The target was the excinuclease ATPase subunit: MKKLVLAIFIAFGFTNLSAKDKILYLPISDVLNSKEAKEALDPNIKLSFGSGTKANIIAKNLQANKKTNSVNKSDEEACKWVLLSALKTFQDRAVKEGGTKVVNLTGYFKKQPYDSKDKFQCAVGSIMAGVTLRGDIAK

The starting binder was a nanobody, numbered sequentially along its chain: QLQLVESGGGLVQAGGSLRLSCTASGSVDNAGWFRQGPGKEREFVAFIVDSGGTTMYADSVKGRFTISRDNAKNTLYLQMNSLKSEDTAVYYCAAQQDGLDADMVWGKGTRVTVSS

Co-folded model of the target and the binder:
């Protein structure tokens, strides 16, 4: 049984009825190698997951919190779209800042960091799925 | 903070049509429509994902409802055709502002009543 803590966190997002969230850990490569990624993402802005990347950081500790509906699609499909949404947002910011890279991409669901080079964290609720990423813009 | 204002709700007879509007105070990313009927949980109606432009619908509204957006007006639409009594609900717009550090924001809702 999920703890009331997750239901309380969902209630902060909107005064909706609480729902059981599940947290998925999915391969980043499955999303980045998809046809949808090739169409949505800018190939000129490099993306690097995991902490510890040495780079010329020009904007630090940025966060994207993206959501989509979780109904009438598989969990994997919802999570793919919302990861792409978050990554595209970071790439758009990199262009605006004059950067060429987004580095140190890490999960940050409910302010708890998730540092992985090969998996991303996706929260799936009753009507919404979401990804929260932190990252830095670099040259 | 992003503000959303729904409009276009009202009383309509079964088989009729309504068009709901959701006007945002700024540029929006992922956005959609949800509804809450009497004594029911809030449920998904339609959603548009900005990356790729994909639209999605609940099974109960497919073929009858159409979601669309006008980015120049920061407005999201829901065209509702062939309305049924079970479509009676408060309809909520939900949207995320473009850019980083944006949470999903909900409108206050617009009431749709479908009479038989």
């Amino acid at each position: 049984m999920k703890k009331l803590v997750l239901a309380i966190f969902i209630a902060f997002g909107f005064t909706n009825l609480s729902a059981k969230d599940k947290i998925l850990y999915l391969p980043i490569s499955d999303v980045l190698n998809s046809k949808e990624a090739k169409e949505a993402l800018d190939p000129n802005i490099k993306l690097s997951f995991g902490s510890g990347t040495k780079a010329n950081i020009i904007a630090k500790n940025l966060q994207a919190n993206k959501k989509t509906n979780s109904v009438n699609k598989s969990d994997e499909e919802a999570c793919k779209w919302v990861l792409l949404s978050a990554l595209k947002t970071f790439q758009d910011r990199a262009v605006k800042e004059g950067g060429t890279k987004v580095v140190n991409l890490t999960g940050y669901f409910k302010k708890q960091p998730y540092d992985s080079k090969d998996k991303f964290q996706c929260a799936v609720g009753s009507i919404m799925a979401g990804v929260t990423l932190r990252g830095d813009i670099a040259k | 903070q992003l503000q959303l204002v729904e409009s276009g709700g009202g009383l309509v007879q079964a088989g009729g049509s309504l068009r709901l509007s959701c006007t945002a105070s700024g540029s929006v990313d992922n956005a959609g429509w949800f509804r809450q009927g009497p004594g029911k949980e809030r449920e998904f109606v339609a959603f548009i994902v900005d990356s790729g432009g994909t639209t999605m619908y609940a099974d109960s509204v497919k073929g009858r409802f159409t979601i669309s957006r006008d980015n120049a007006k920061n407005t999201l639409y829901l065209q509702m055709n062939s309305l049924k009594s079970e479509d009676t609900a408060v309809y909520y717009c939900a949207a995320q502002q473009d850019g980083l550090d944006a949470d999903m924001v909900w409108g206050k809702g617009t009431r749709v009543t479908v009479s038989s």

All structures and effects on binding described here were computed, so they are plausible estimates and not measurements.

The first step assessed tyrosine in place of the binder's Gln96, and predicted binding was far weaker than for the starting design, which remained the baseline. Gln96 had hydrogen-bonded to the backbone of target Asn65 and Lys67 while resting against Lys66 and Lys67. The variant could not be placed reliably on the target, possibly because a bulky ring cannot reproduce the hydrogen bonds of a slender amide.

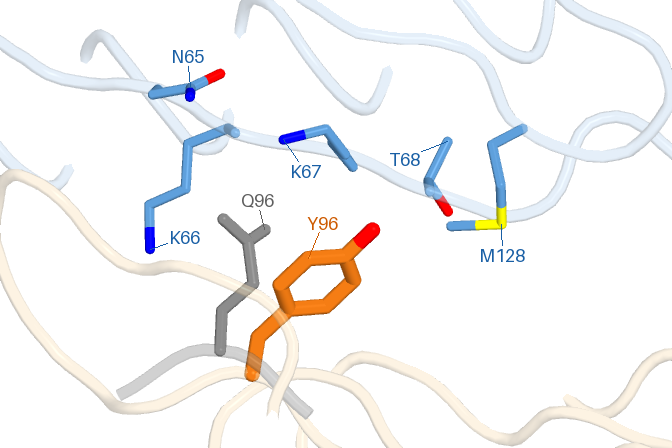
Tyrosine (orange) in place of binder Gln96 (gray), with target Asn65, Lys66, Lys67, Thr68 and Met128 (blue). The close-ups each come from a single predicted structure, whose polar contacts are dashed; only those that persist from model to model count as bonds in the text.

With glutamine in place of the binder's Asp98, modelled binding was far stronger, and this variant became the baseline. Neither side chain made a lasting contact with the target, although binder Phe47 gained packing against target Met128. Removing a negative charge may have altered the conformation of the binder's loop, but the contacts did not explain so large a gain.

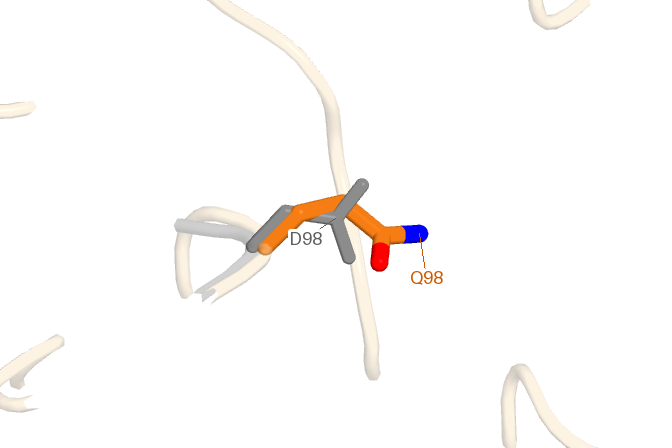
Glutamine in place of binder Asp98, with no target residue near enough to be drawn.

Putting threonine in place of the binder's Asp101 lowered predicted binding sharply, and the mutation was dropped. Threonine kept the backbone-to-backbone hydrogen bond with target Gln63 and added a bond to that residue's backbone, while binder Asp50 gained one to target Ser85. However, binder Met104 and Trp106 both lost their packing against target Met128, and this nonpolar contact may have been worth more than the added hydrogen bonds.

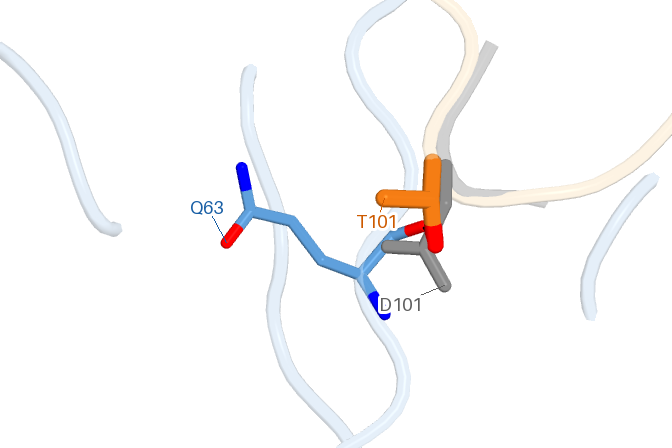
Threonine in place of binder Asp101 beside target Gln63, with the previous binder superimposed on the new pose.

Leucine in place of the binder's Phe47 was predicted to be a major setback and was not kept. The phenyl ring had lain against target Thr68, Asn69 and Met128, whereas the variant had no well-defined binding position. Leucine is also hydrophobic, but it is smaller and branched, which suggested that this surface suited a flat ring.

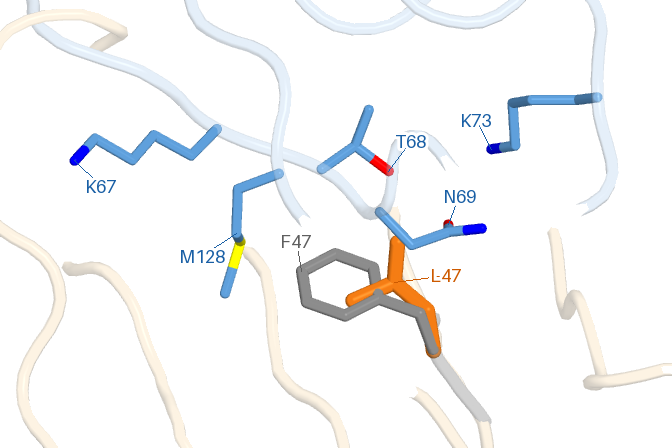
Leucine in place of binder Phe47, superimposed on the earlier design's pose, with target Lys67, Thr68, Asn69, Lys73 and Met128.

When tyrosine was introduced in place of the binder's Phe47, computed binding fell, leaving the baseline unchanged. Tyrosine retained the ring's contacts with target Thr68, Asn69 and Met128, and it also met target Lys67 and hydrogen-bonded to its backbone. Yet binder Met104 and Trp106 again lost contact with target Met128. Accommodating the hydroxyl may have shifted the interface enough to loosen the neighbouring packing.

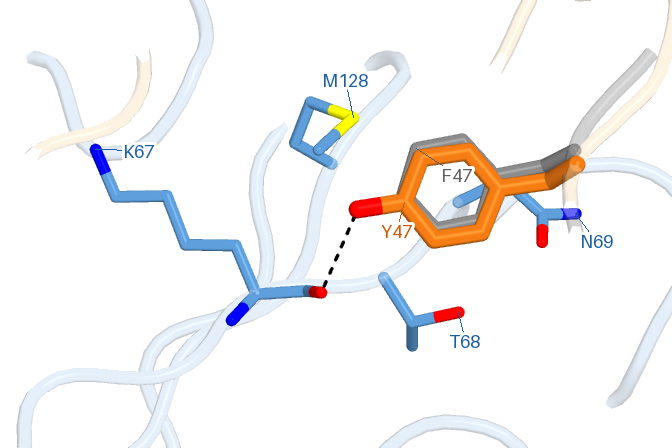
Tyrosine in place of binder Phe47, with target Lys67, Thr68, Asn69 and Met128.

The next step assessed tryptophan in place of the binder's Phe47, and its predicted binding was far weaker than the baseline's. No dependable model of the complex emerged, and phenylalanine was retained. Aromatic character alone was apparently insufficient, perhaps because the larger indole did not fit where the phenyl ring had met target Thr68, Asn69 and Met128.

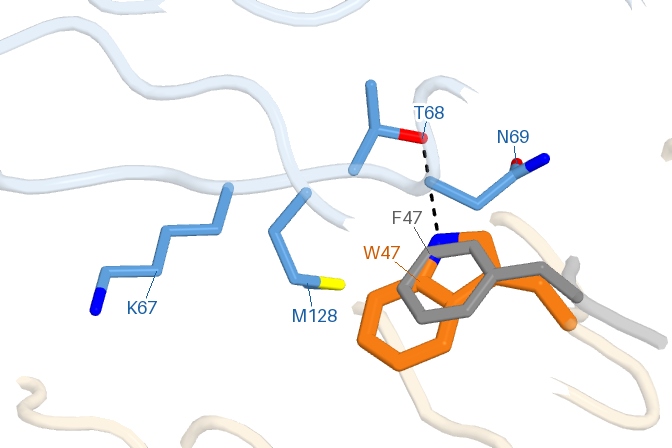
Tryptophan in place of binder Phe47, with target Lys67, Thr68, Asn69 and Met128.

With phenylalanine in place of the binder's Met104, modelled binding was weaker than for the baseline, so methionine stayed. Both side chains lay against target Lys67 and Met128, and the contacts therefore offered no direct explanation. A flexible methionine may conform to these long target side chains better than a rigid ring does.

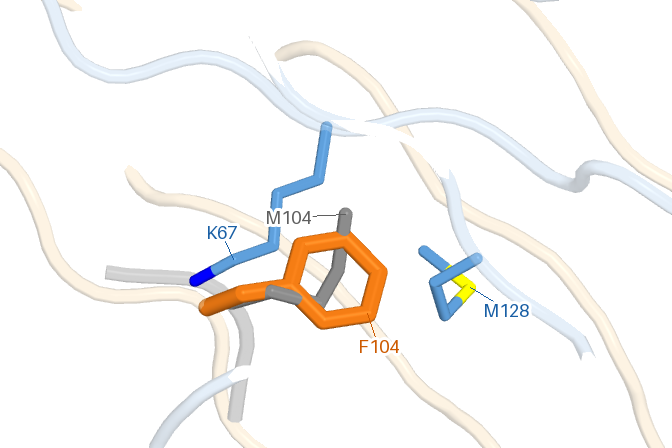
Phenylalanine in place of binder Met104 beside target Lys67 and Met128, with the previous binder superimposed on the new pose.

Putting isoleucine in place of the binder's Leu100 greatly reduced predicted binding, and the baseline stood. Leucine had nestled between target strand residues Leu62, Gln63 and Ala64 and target helix residues Thr89, Phe90 and Arg93. Isoleucine reached all of these except Ala64. Elsewhere, binder Phe47 lost contact with target Met128, and binder Asp103 gained a hydrogen bond to target Asn65. Because leucine and isoleucine are isomers, shape was the likely cause: branching next to the backbone may have spoiled the fit.

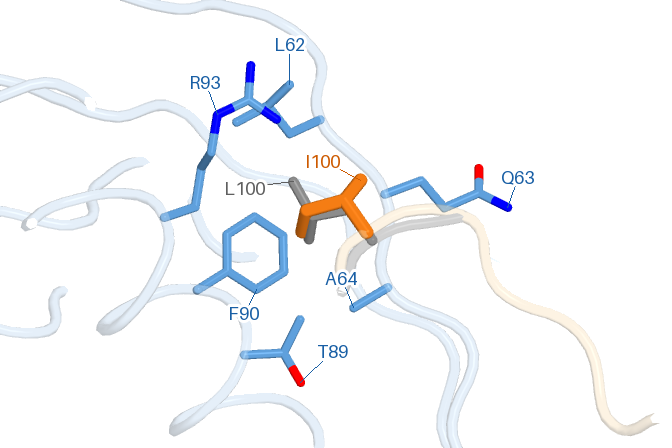
Isoleucine in place of binder Leu100, with target Leu62, Gln63, Ala64, Thr89, Phe90 and Arg93.

Arginine in place of the binder's Asp50 was computed to be a large setback and was discarded. Aspartate had only grazed target Lys88, and arginine only brushed target Asp92. Such marginal contacts did not account for the loss. One possibility was that reversing the charge was unfavourable near a target surface rich in lysines.

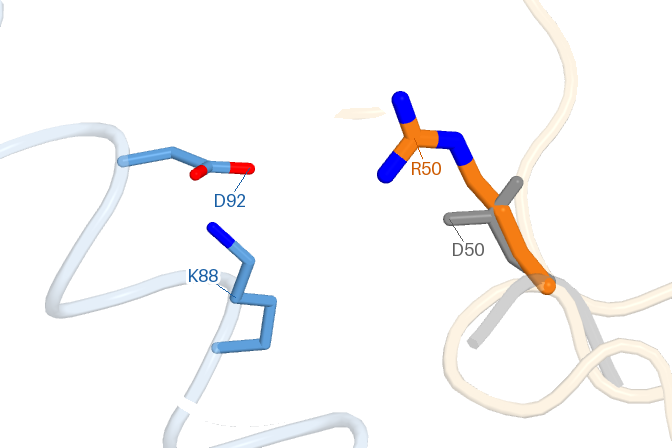
Arginine in place of binder Asp50, with target Lys88 and Asp92.

When glutamine was introduced in place of the binder's Phe47, expected binding dropped steeply, and the baseline was kept. The variant settled into no convincing arrangement on the target. A flexible, polar side chain probably could not replace the broad face that phenylalanine presented to target Thr68, Asn69 and Met128. Among the replacements here, only tyrosine, the closest in shape, had avoided a large predicted loss.

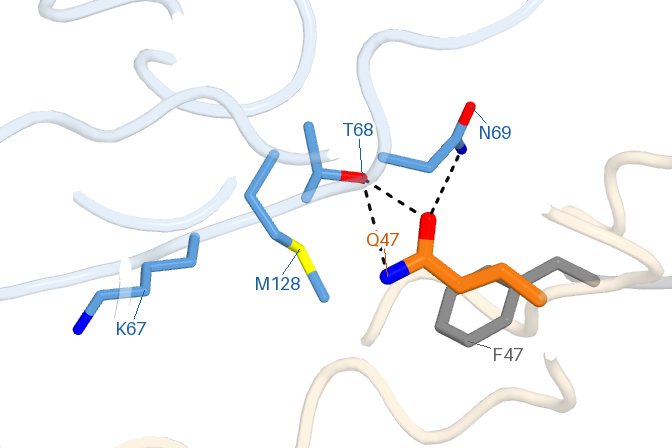
Glutamine in place of binder Phe47, with target Lys67, Thr68, Asn69 and Met128.

Leucine in place of the binder's Asp29 was assessed next, and predicted binding was far weaker than the baseline's. Aspartate had formed a salt bridge with target Lys66, while the variant's position on the target was uncertain. Leucine is similar in outline but uncharged, so losing the partner for that lysine was a plausible cause. Asp29 was retained.

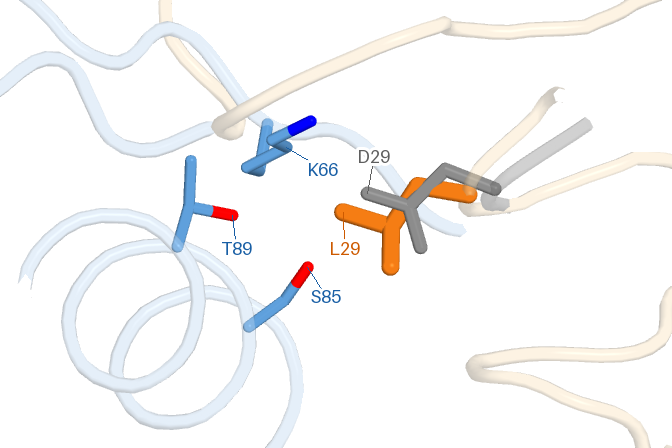
Leucine in place of binder Asp29, superimposed on the earlier design's pose, with target Lys66, Ser85 and Thr89.

With phenylalanine in place of the binder's Gln96, modelled binding was far weaker, and the mutation was rejected. Glutamine had bonded to the backbone of target Asn65 and Lys67 and leaned on Lys66. The variant sat differently on the target, with its ring against target Thr68, Asn69 and Met128, the patch that binder Phe47 occupied in the baseline. This suggested that the glutamine's hydrogen bonds helped to set the binder's orientation.

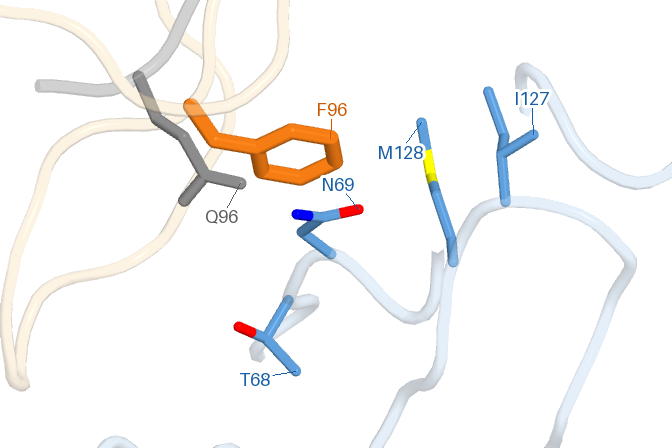
Phenylalanine in place of binder Gln96 beside target Thr68, Asn69, Ile127 and Met128, with the previous binder superimposed on the new pose.

Putting serine in place of the binder's Ala102 raised predicted binding, and the mutation joined Gln98 in a new baseline. Alanine had made only glancing contact with target Asn65 and Lys66. Serine hydrogen-bonded to that lysine, and the adjacent binder Asp103 gained a hydrogen bond to target Asn65. The hydroxyl presumably supplied a polar partner while adding too little bulk to disturb the surrounding packing.

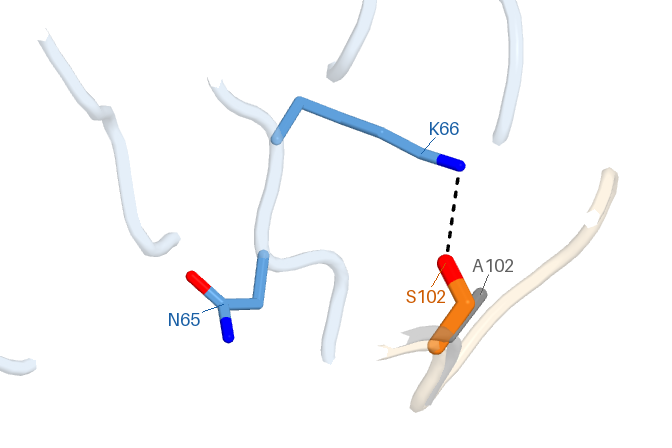
Serine in place of binder Ala102, with target Asn65 and Lys66.

Leucine in place of the binder's Gln96 was predicted to be a severe setback against the new baseline and was not carried forward. No trustworthy binding geometry was obtained. Leucine lacks the bulk of the rings tried earlier at this position, so the common problem was more likely the loss of the amide that bonded to the backbone of target Asn65 and Lys67.

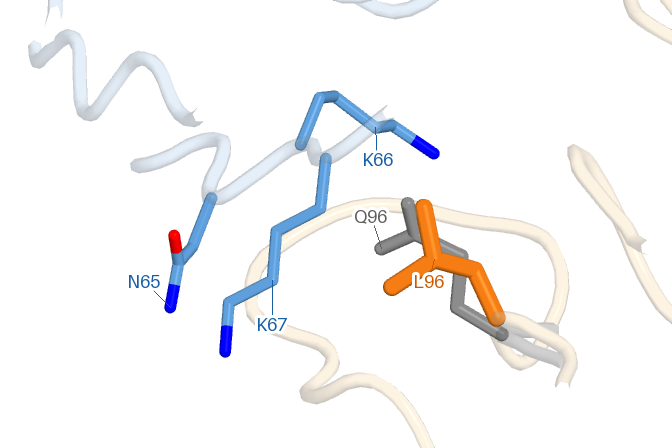
Leucine in place of binder Gln96, with target Asn65, Lys66 and Lys67.

When phenylalanine was introduced in place of the binder's Met104, this time alongside Ser102, computed binding fell sharply, and methionine was again retained. The ring still touched target Lys67 and Met128. However, the hydrogen bonds from binder Ser102 to target Lys66 and from binder Asp103 to target Asn65 disappeared, as did the packing of binder Trp106 against target Met128. A rigid ring may have displaced the loop, which would cost more once that loop had these bonds to lose.

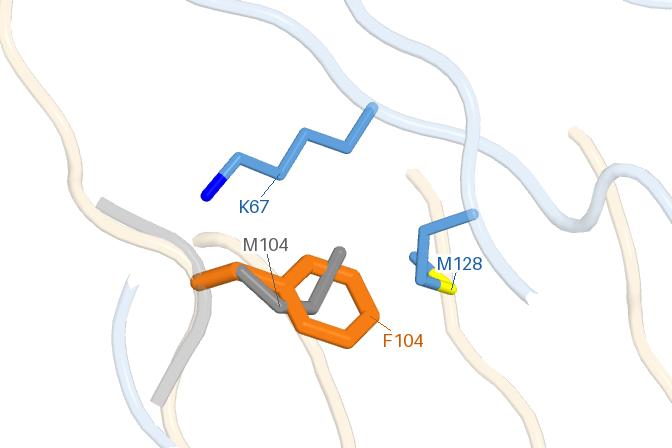
Phenylalanine in place of binder Met104, with target Lys67 and Met128.

The best design overall carried glutamine in place of Asp98 and serine in place of Ala102. Its predicted binding was far stronger than that of the starting nanobody, and its interface was modelled with moderate confidence.

Its sequence was: QLQLVESGGGLVQAGGSLRLSCTASGSVDNAGWFRQGPGKEREFVAFIVDSGGTTMYADSVKGRFTISRDNAKNTLYLQMNSLKSEDTAVYYCAAQQQGLDSDMVWGKGTRVTVSS

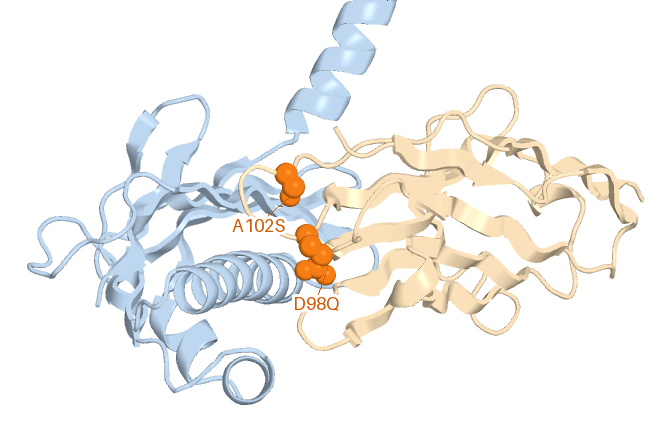
The whole final complex, with the target in pale blue, the binder in pale orange and the binder's Gln98 and Ser102 side chains as orange spheres.

Taken together, the predictions favoured a binder that met the target strand from Gln63 to Lys67 with well-placed polar groups. On the binder, these were an amide at position 96 for the strand's backbone, and a carboxylate at 29 and a small hydroxyl at 102 for target Lys66. Closely fitted nonpolar side chains were favoured around them: leucine at binder position 100 between the target's strand and helix, a plain phenyl ring at 47 against target Thr68, Asn69 and Met128, and a flexible methionine at 104, which shared target Met128 with binder Phe34 and Trp106. Glutamine was preferred to aspartate at binder position 98, whereas aspartate fared better than the replacements tried at 50 and 101, so side chains with little direct contact also mattered.

The predictions argued against hydrophobic or aromatic replacements for binder Asp29 and Gln96, charge reversal at Asp50, and even conservative changes of shape at Phe47, Leu100 or Met104. Added hydrogen bonds accompanied better predicted binding only when the packing around target Met128 stayed intact.